# Nanobody mutations against a Lentzea transcriptional activator domain-containing protein

The target is a transcriptional activator domain-containing protein from Lentzea.

Target sequence: MCEAEITEVRARYVHNLLALGELRLVTADPVQAWRLADRALRLEPFEPRGHRLALAAALRARNPQRTAETRARVLDSLRQLGVRPDPATEILLRQSVSS

Starting nanobody, numbered sequentially like the target: EVQLVESGGGLVQPGGSLRLSCAASGGTNSDDVMGWFRQAPGKEREFVAAIVQDIVFTAYADSVKGRFTISADNSKNTAYLQMNSLKPEDTAVYYCAKIDNADGFDWGQGTLVTVSS

All structures and binding effects here are computed estimates, untested by experiment.

## CDR2 and the target's helices

Round 1 tests A50L/V56I, and predicted binding is weaker than in the running best, here the starting design. Both sites are in the binder's CDR2, where A50 rests against target V26 and V56 against target I91. The variant has no reliable pose, so its contacts are unknown. Leucine may be too large for the space alanine fills.

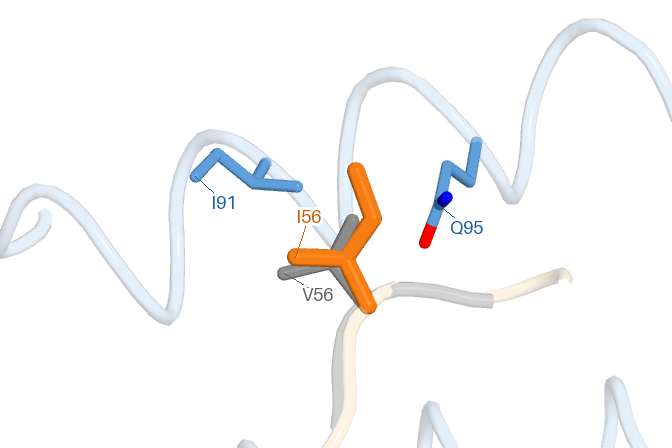
V56I overlaid on the earlier pose near target I91 and Q95, with the old side chain gray, the new one orange and target residues blue. Throughout, dashed lines are the polar contacts of just the one model drawn; the description keeps to bonds found in a majority of the models.

In round 2, the modeled interface for A50P/V56I is likely worse than that of the running best. The same contacts with target V26 and I91 are at stake, and again no pose is dependable. Proline could disturb the binder's strand by removing a backbone NH, but the shared V56I could also account for both results.

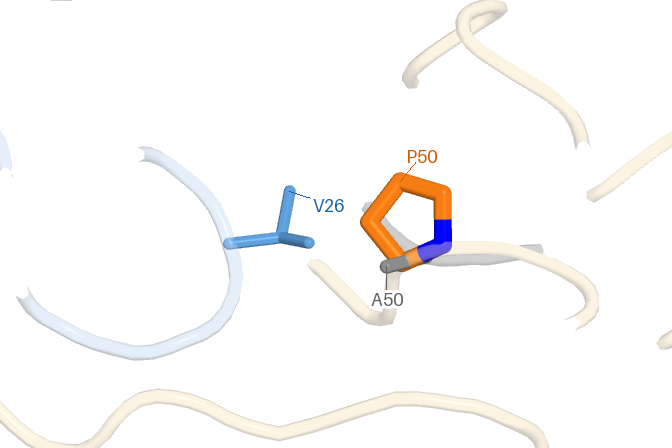
A50P overlaid on the earlier pose beside target V26.

The predicted outcome of round 3, I55R/F57V, is a loss of binding. Binder I55 lies against target A56, L59 and Q95, while binder F57 spans target L25, R52, L53 and A56. The variant cannot be placed with confidence. Adding charge to this largely nonpolar patch and removing its aromatic ring are both plausible costs.

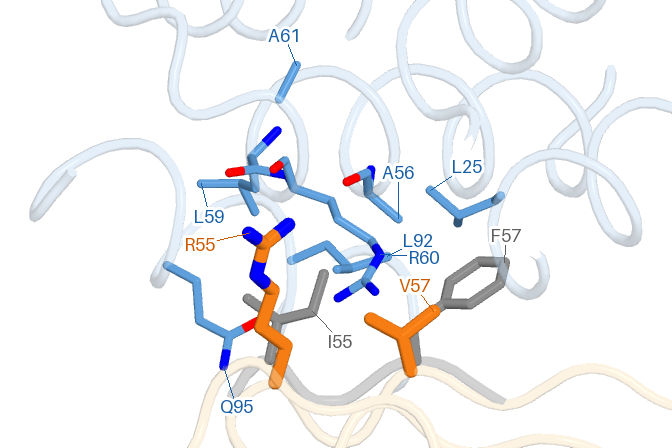
I55R/F57V overlaid on the earlier pose among target L25, A56, L59, R60 and Q95.

Round 4, V56S/F57V, is also expected to bind more weakly than the running best, and its pose is uncertain. Serine offers little nonpolar surface to target I91, and valine probably cannot cover the patch beneath the binder's F57 ring.

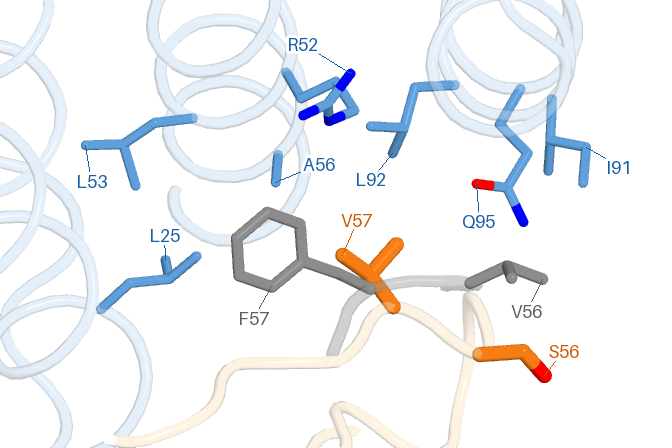
V56S/F57V overlaid on the earlier pose near target L25, R52, L53, A56 and I91.

For V33L/I55L in round 5, the computed interface is likely poorer than the running best's. Binder V33, in CDR1, touches target V26, and binder I55 sits against target A56, L59 and Q95. No trustworthy pose emerges. Both mutations stay hydrophobic but remove a branch next to the backbone, suggesting that shape matters at one site or both.

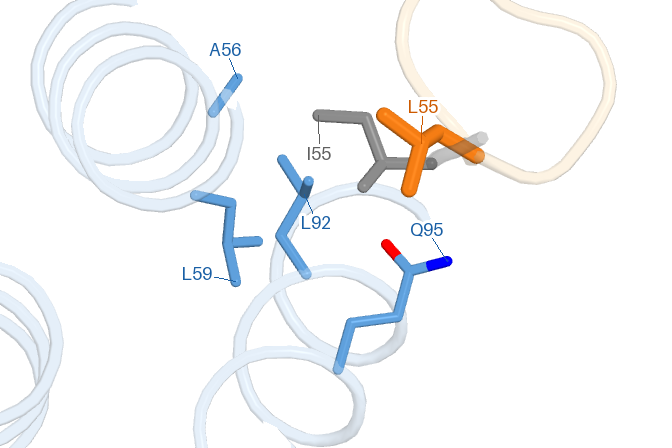
I55L overlaid on the earlier pose near target A56, L59, L92 and Q95.

## The surface around target V26 and R60

Round 6, A50S/N101D, brings a predicted loss of binding. Binder N101, in CDR3, contacts target A28 and hydrogen-bonds to target R60. Aspartate could in principle pair with that arginine, but no settled pose supports this. Serine at binder position 50 may meanwhile bury a hydroxyl against nonpolar target V26.

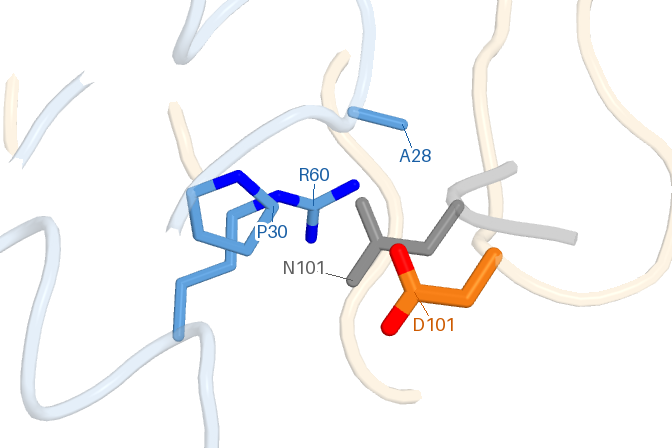
N101D with target A28, P30 and R60.

With D32Q/F57L in round 7, modeled binding is weaker than in the running best. Binder D32 only grazes target R60, whereas binder F57 makes broad contact, so losing the ring is the more obvious suspect. Without a reliable pose or separate mutations, that remains an inference.

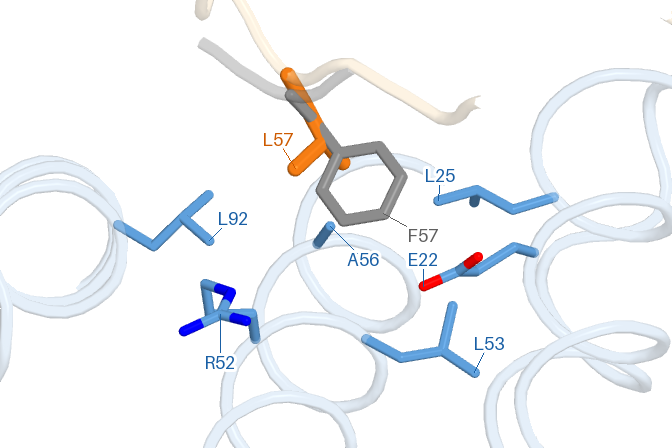
F57L overlaid on the earlier pose near target L25, R52, L53 and A56.

In round 8, V33S/A59Y likely has a worse predicted interface than the running best, and its placement is unresolved. Serine removes the methyl groups that binder V33 presents to target V26. Binder A59, in CDR2, only brushes target E22 and V26, and tyrosine may overfill that small gap.

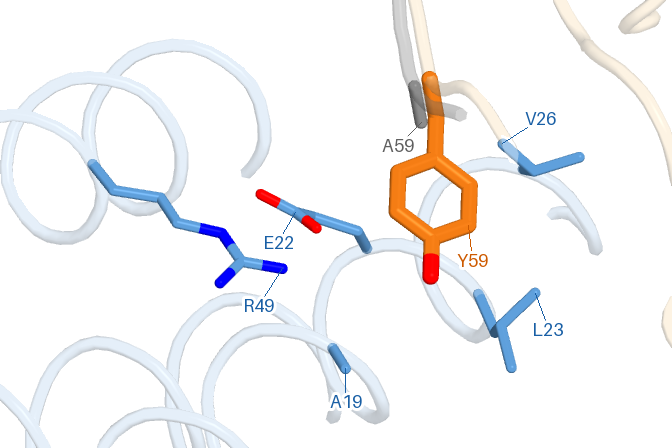
A59Y with target E22, L23, V26 and R49.

The predicted outcome of round 9, V52I/V56L, is a large gain in binding. Binder V52 leans on target R60, and isoleucine keeps that contact while also reaching target L25. Binder L56 meets target I91, as valine did. Each mutation adds a single carbon, plausibly tightening the CDR2 packing, though their contributions cannot be separated. Both carry forward in the new running best.

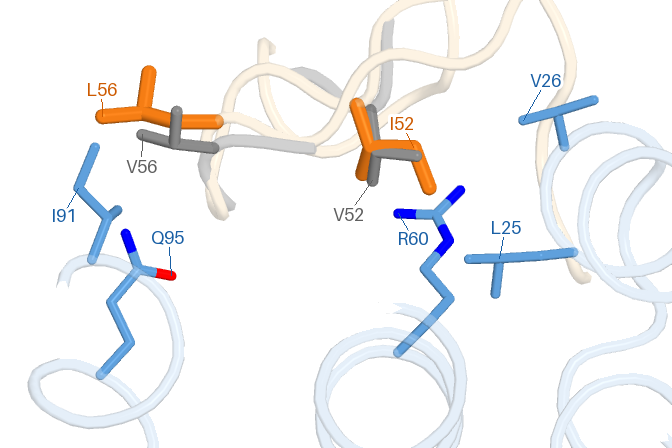
V52I/V56L with target L25, V26, R60, I91 and Q95.

In round 10, D54S/D103N is expected to bind more weakly than the running best. In CDR2, binder D54 now only skims target Q95, as does serine, and CDR3 position 103 has no stable target contact with either side chain. Elsewhere, binder N101 gains contact with target A28, but binder I52 loses target R60. The cost may therefore be indirect, through loop position or reduced negative charge.

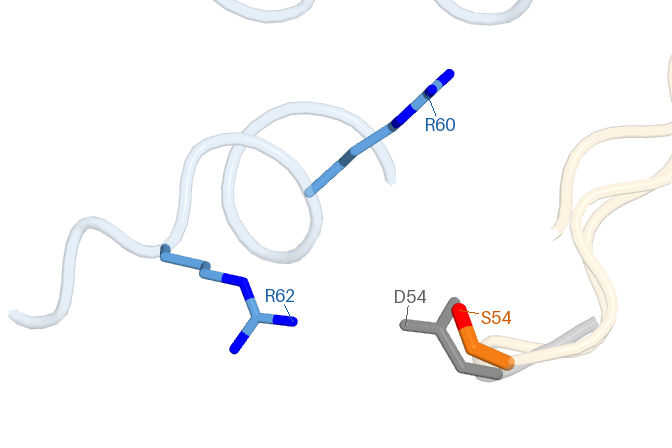
D54S with target R60 and R62.

Round 11, D54S/F57R, has a computed interface that is likely far worse than the running best's, with no credible pose. Arginine replaces the binder's ring over nonpolar target L25, L53 and A56, bringing positive charge near target R52. The drop is larger than in round 10, which shares D54S, so F57R is the likelier cause.

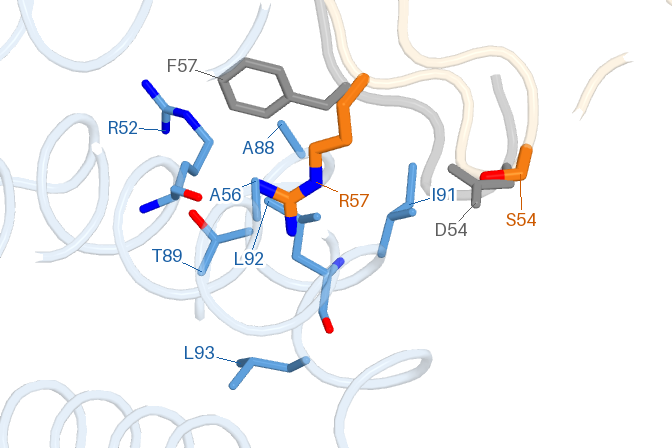
D54S/F57R overlaid on the earlier pose near target R52, A56, I91 and L92.

The outcome of round 12, A50M alone, is a large predicted loss of binding. Binder A50 touches target V26 with just a methyl group, and with methionine the complex has no dependable arrangement. This isolates position 50 and suggests a tight space. The earlier leucine, proline and serine variants are consistent with a site suited to a small, nonpolar residue with an ordinary backbone.

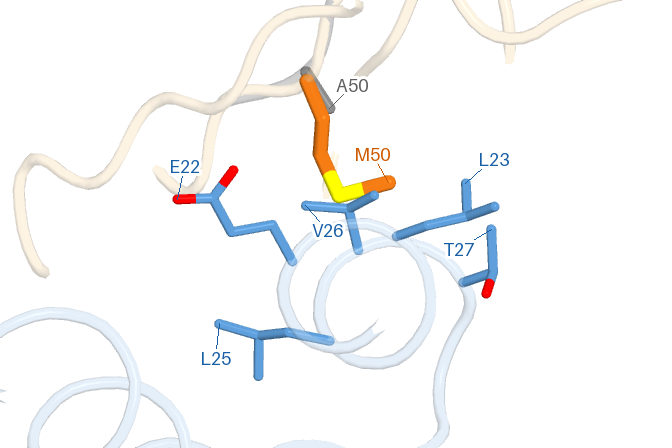
A50M overlaid on the earlier pose near target E22, L23, L25, V26 and T27.

## CDR1 and CDR3 along the target's loop

In round 13, D32E/D100M is predicted to bind far more weakly than the running best. Binder position 32 has only glancing contact with target R60 before and after, while methionine at CDR3 position 100 loses aspartate's faint touch on target A28. These small contact changes do not explain so large a drop.

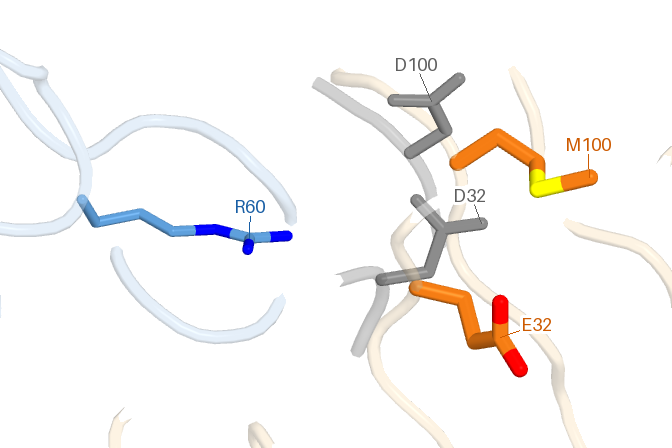
D32E/D100M with target R60.

For V33T/A102R in round 14, the modeled interface is likely better than that of the running best. Threonine keeps valine's branched shape and its contact with target V26, and adds a hydrogen bond to target R60, which suits a site between nonpolar and charged neighbors. Binder D54 also gains a salt bridge to target R60. CDR3 position 102 makes no steady contact as alanine or arginine. The contacts point to V33T, but it is not tested alone, and both mutations carry forward.

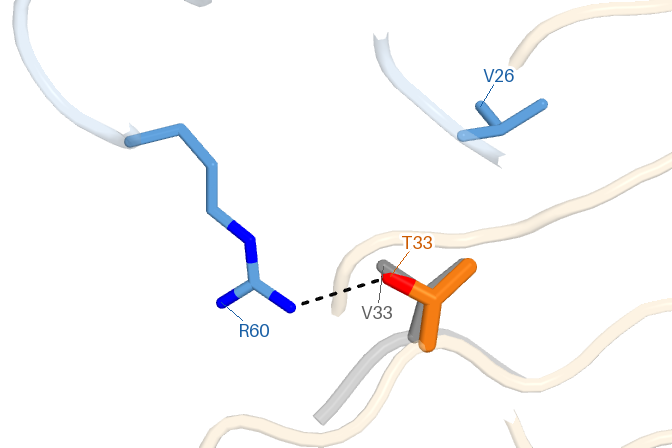
V33T with target V26 and R60.

Round 15, D31K/D32S, yields a predicted gain in binding. In CDR1, binder D31 has a salt bridge to target R62. Lysine gives that up and lies against the arginine despite their like charges, keeping the backbone hydrogen bond to target R60. Binder S32 loses aspartate's marginal contact with that residue. The local changes hardly explain a gain, but binder R102 now touches target A28 and D29 and forms a salt bridge with the latter, which may compensate. Both mutations join the running best.

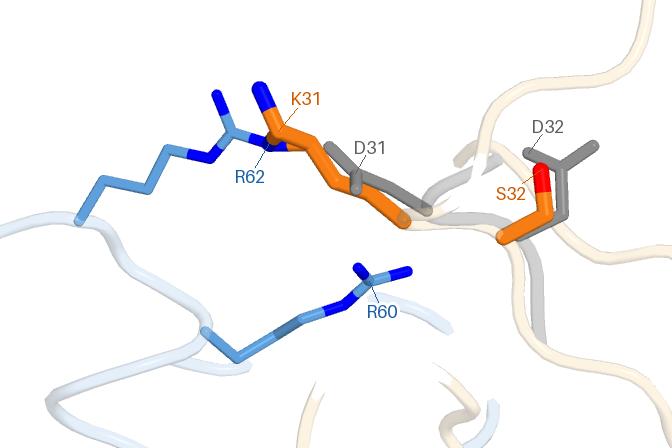
D31K/D32S with target R60 and R62.

With T33P/A50E in round 16, computed binding is far weaker than in the running best, and no pose is convincing. Proline lacks the hydroxyl that lets binder T33 bond to target R60. Glutamate brings bulk and charge to the binder's apparently cramped position 50, against target V26. Either could be damaging.

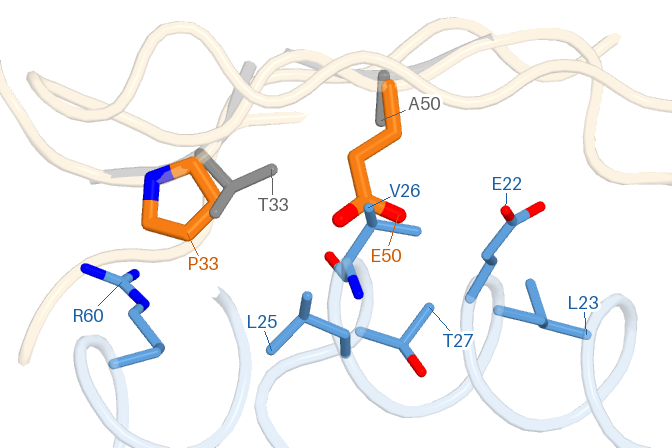
T33P/A50E overlaid on the earlier pose near target E22, L25, V26 and R60.

In round 17, the predicted interface for T33S/I55V is likely much worse than the running best's. Binder S33 loses threonine's contact with target V26 and its hydrogen bond to target R60, which it now only grazes. Binder V55 keeps target L59 and reaches R60, but gives up target A56 and Q95, including a backbone hydrogen bond to Q95. Binder I99 also leaves target T27. New contacts from binder F57 to target R52 and binder A59 to target E22 evidently do not compensate. Trimming a carbon from each side chain seems to loosen the fit.

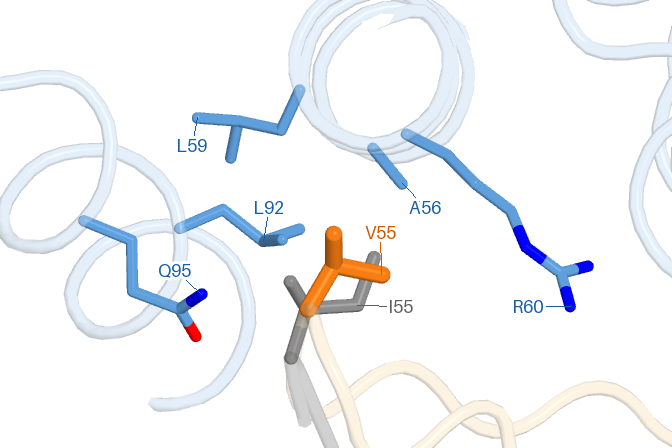
I55V with target A56, L59, R60, L92 and Q95.

The expected outcome of round 18, D100Y alone, is a gain in binding. Like aspartate, tyrosine only brushes target A28, so the benefit is probably indirect. Binder R102 gains a backbone-to-backbone hydrogen bond with target T27, keeping its salt bridge to target D29 while losing its packing against A28 and D29. Binder F57 picks up target R52 and binder A59 picks up target E22, while framework F47 releases target V26. Tyrosine may reposition CDR3, and round 13 suggests that merely removing the charge is not enough. D100Y carries forward.

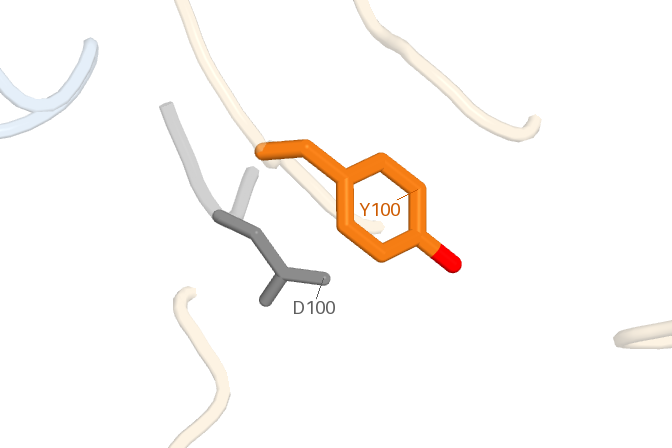
D100Y, with no target residue close enough to be drawn.

In round 19, I99W is predicted to bind far more weakly than the running best. Binder I99, in CDR3, rests on target T27, whereas tryptophan lies against target V26 and hydrogen-bonds to its backbone. Binder F57 and A59 also gain contact with target V26, and binder K31 gains a backbone hydrogen bond to target R60. However, binder T33 loses target V26, binder L56 loses target I91, and binder I55 loses its backbone bond to target Q95. The bulky ring appears to shift the whole binder, trading established contacts for less useful ones.

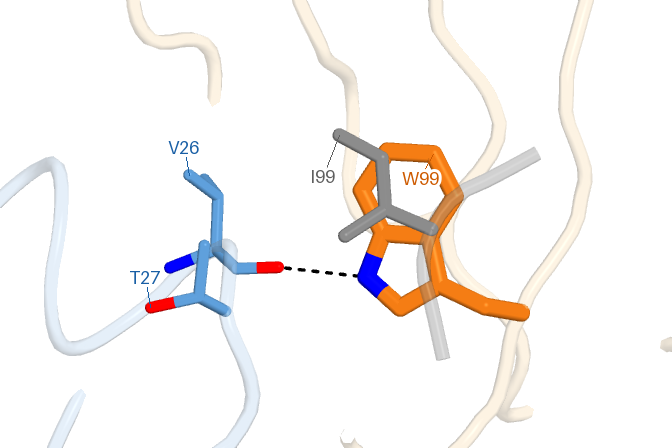
I99W with target V26 and T27.

## The assembled interface

The best design overall comes from round 18 and carries D31K/D32S/V33T/V52I/V56L/D100Y/A102R. Its interface is modeled with confidence, and its predicted binding is far better than that of the starting nanobody.

Final sequence: EVQLVESGGGLVQPGGSLRLSCAASGGTNSKSTMGWFRQAPGKEREFVAAIIQDILFTAYADSVKGRFTISADNSKNTAYLQMNSLKPEDTAVYYCAKIYNRDGFDWGQGTLVTVSS

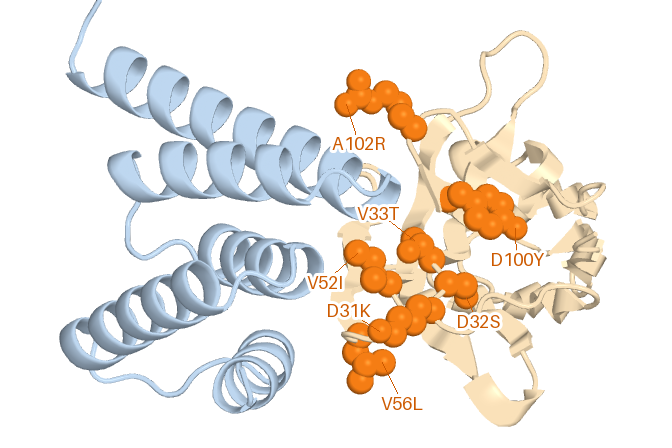
The whole final complex, with the target pale blue, the binder pale orange and side chains that differ from the start as orange spheres.

## What the target wants from a binder

The predictions favor a closely fitted, hydrophobic CDR2. Binder F57 supplies an aromatic ring across target E22, L25, R52, L53 and A56, and every variant replacing it fares worse, though each carries another mutation. Medium aliphatic side chains suit its neighbors: binder I52 against target L25, V26 and R60, binder I55 against target A56 and Q95, and binder L56 against target I91.

Around target V26 and T27, the models favor modest size: alanine at binder position 50, isoleucine at 99, and threonine at 33, whose branched, polar side chain serves both target V26 and R60. At the edge, they favor binder R102 pairing with target D29, in a design that also has K31, S32 and Y100. Framework contacts from binder F47 to target L23 and binder D62 to target H15 persist, but their importance is untested.

The predictions argue most directly against added bulk at binder positions 50 and 99. Paired mutations also caution against shrinking binder positions 33, 55 and 57, or putting charge into the nonpolar patch. Sites with little direct contact still deserve care, since mutations there can alter modeled contacts across the interface.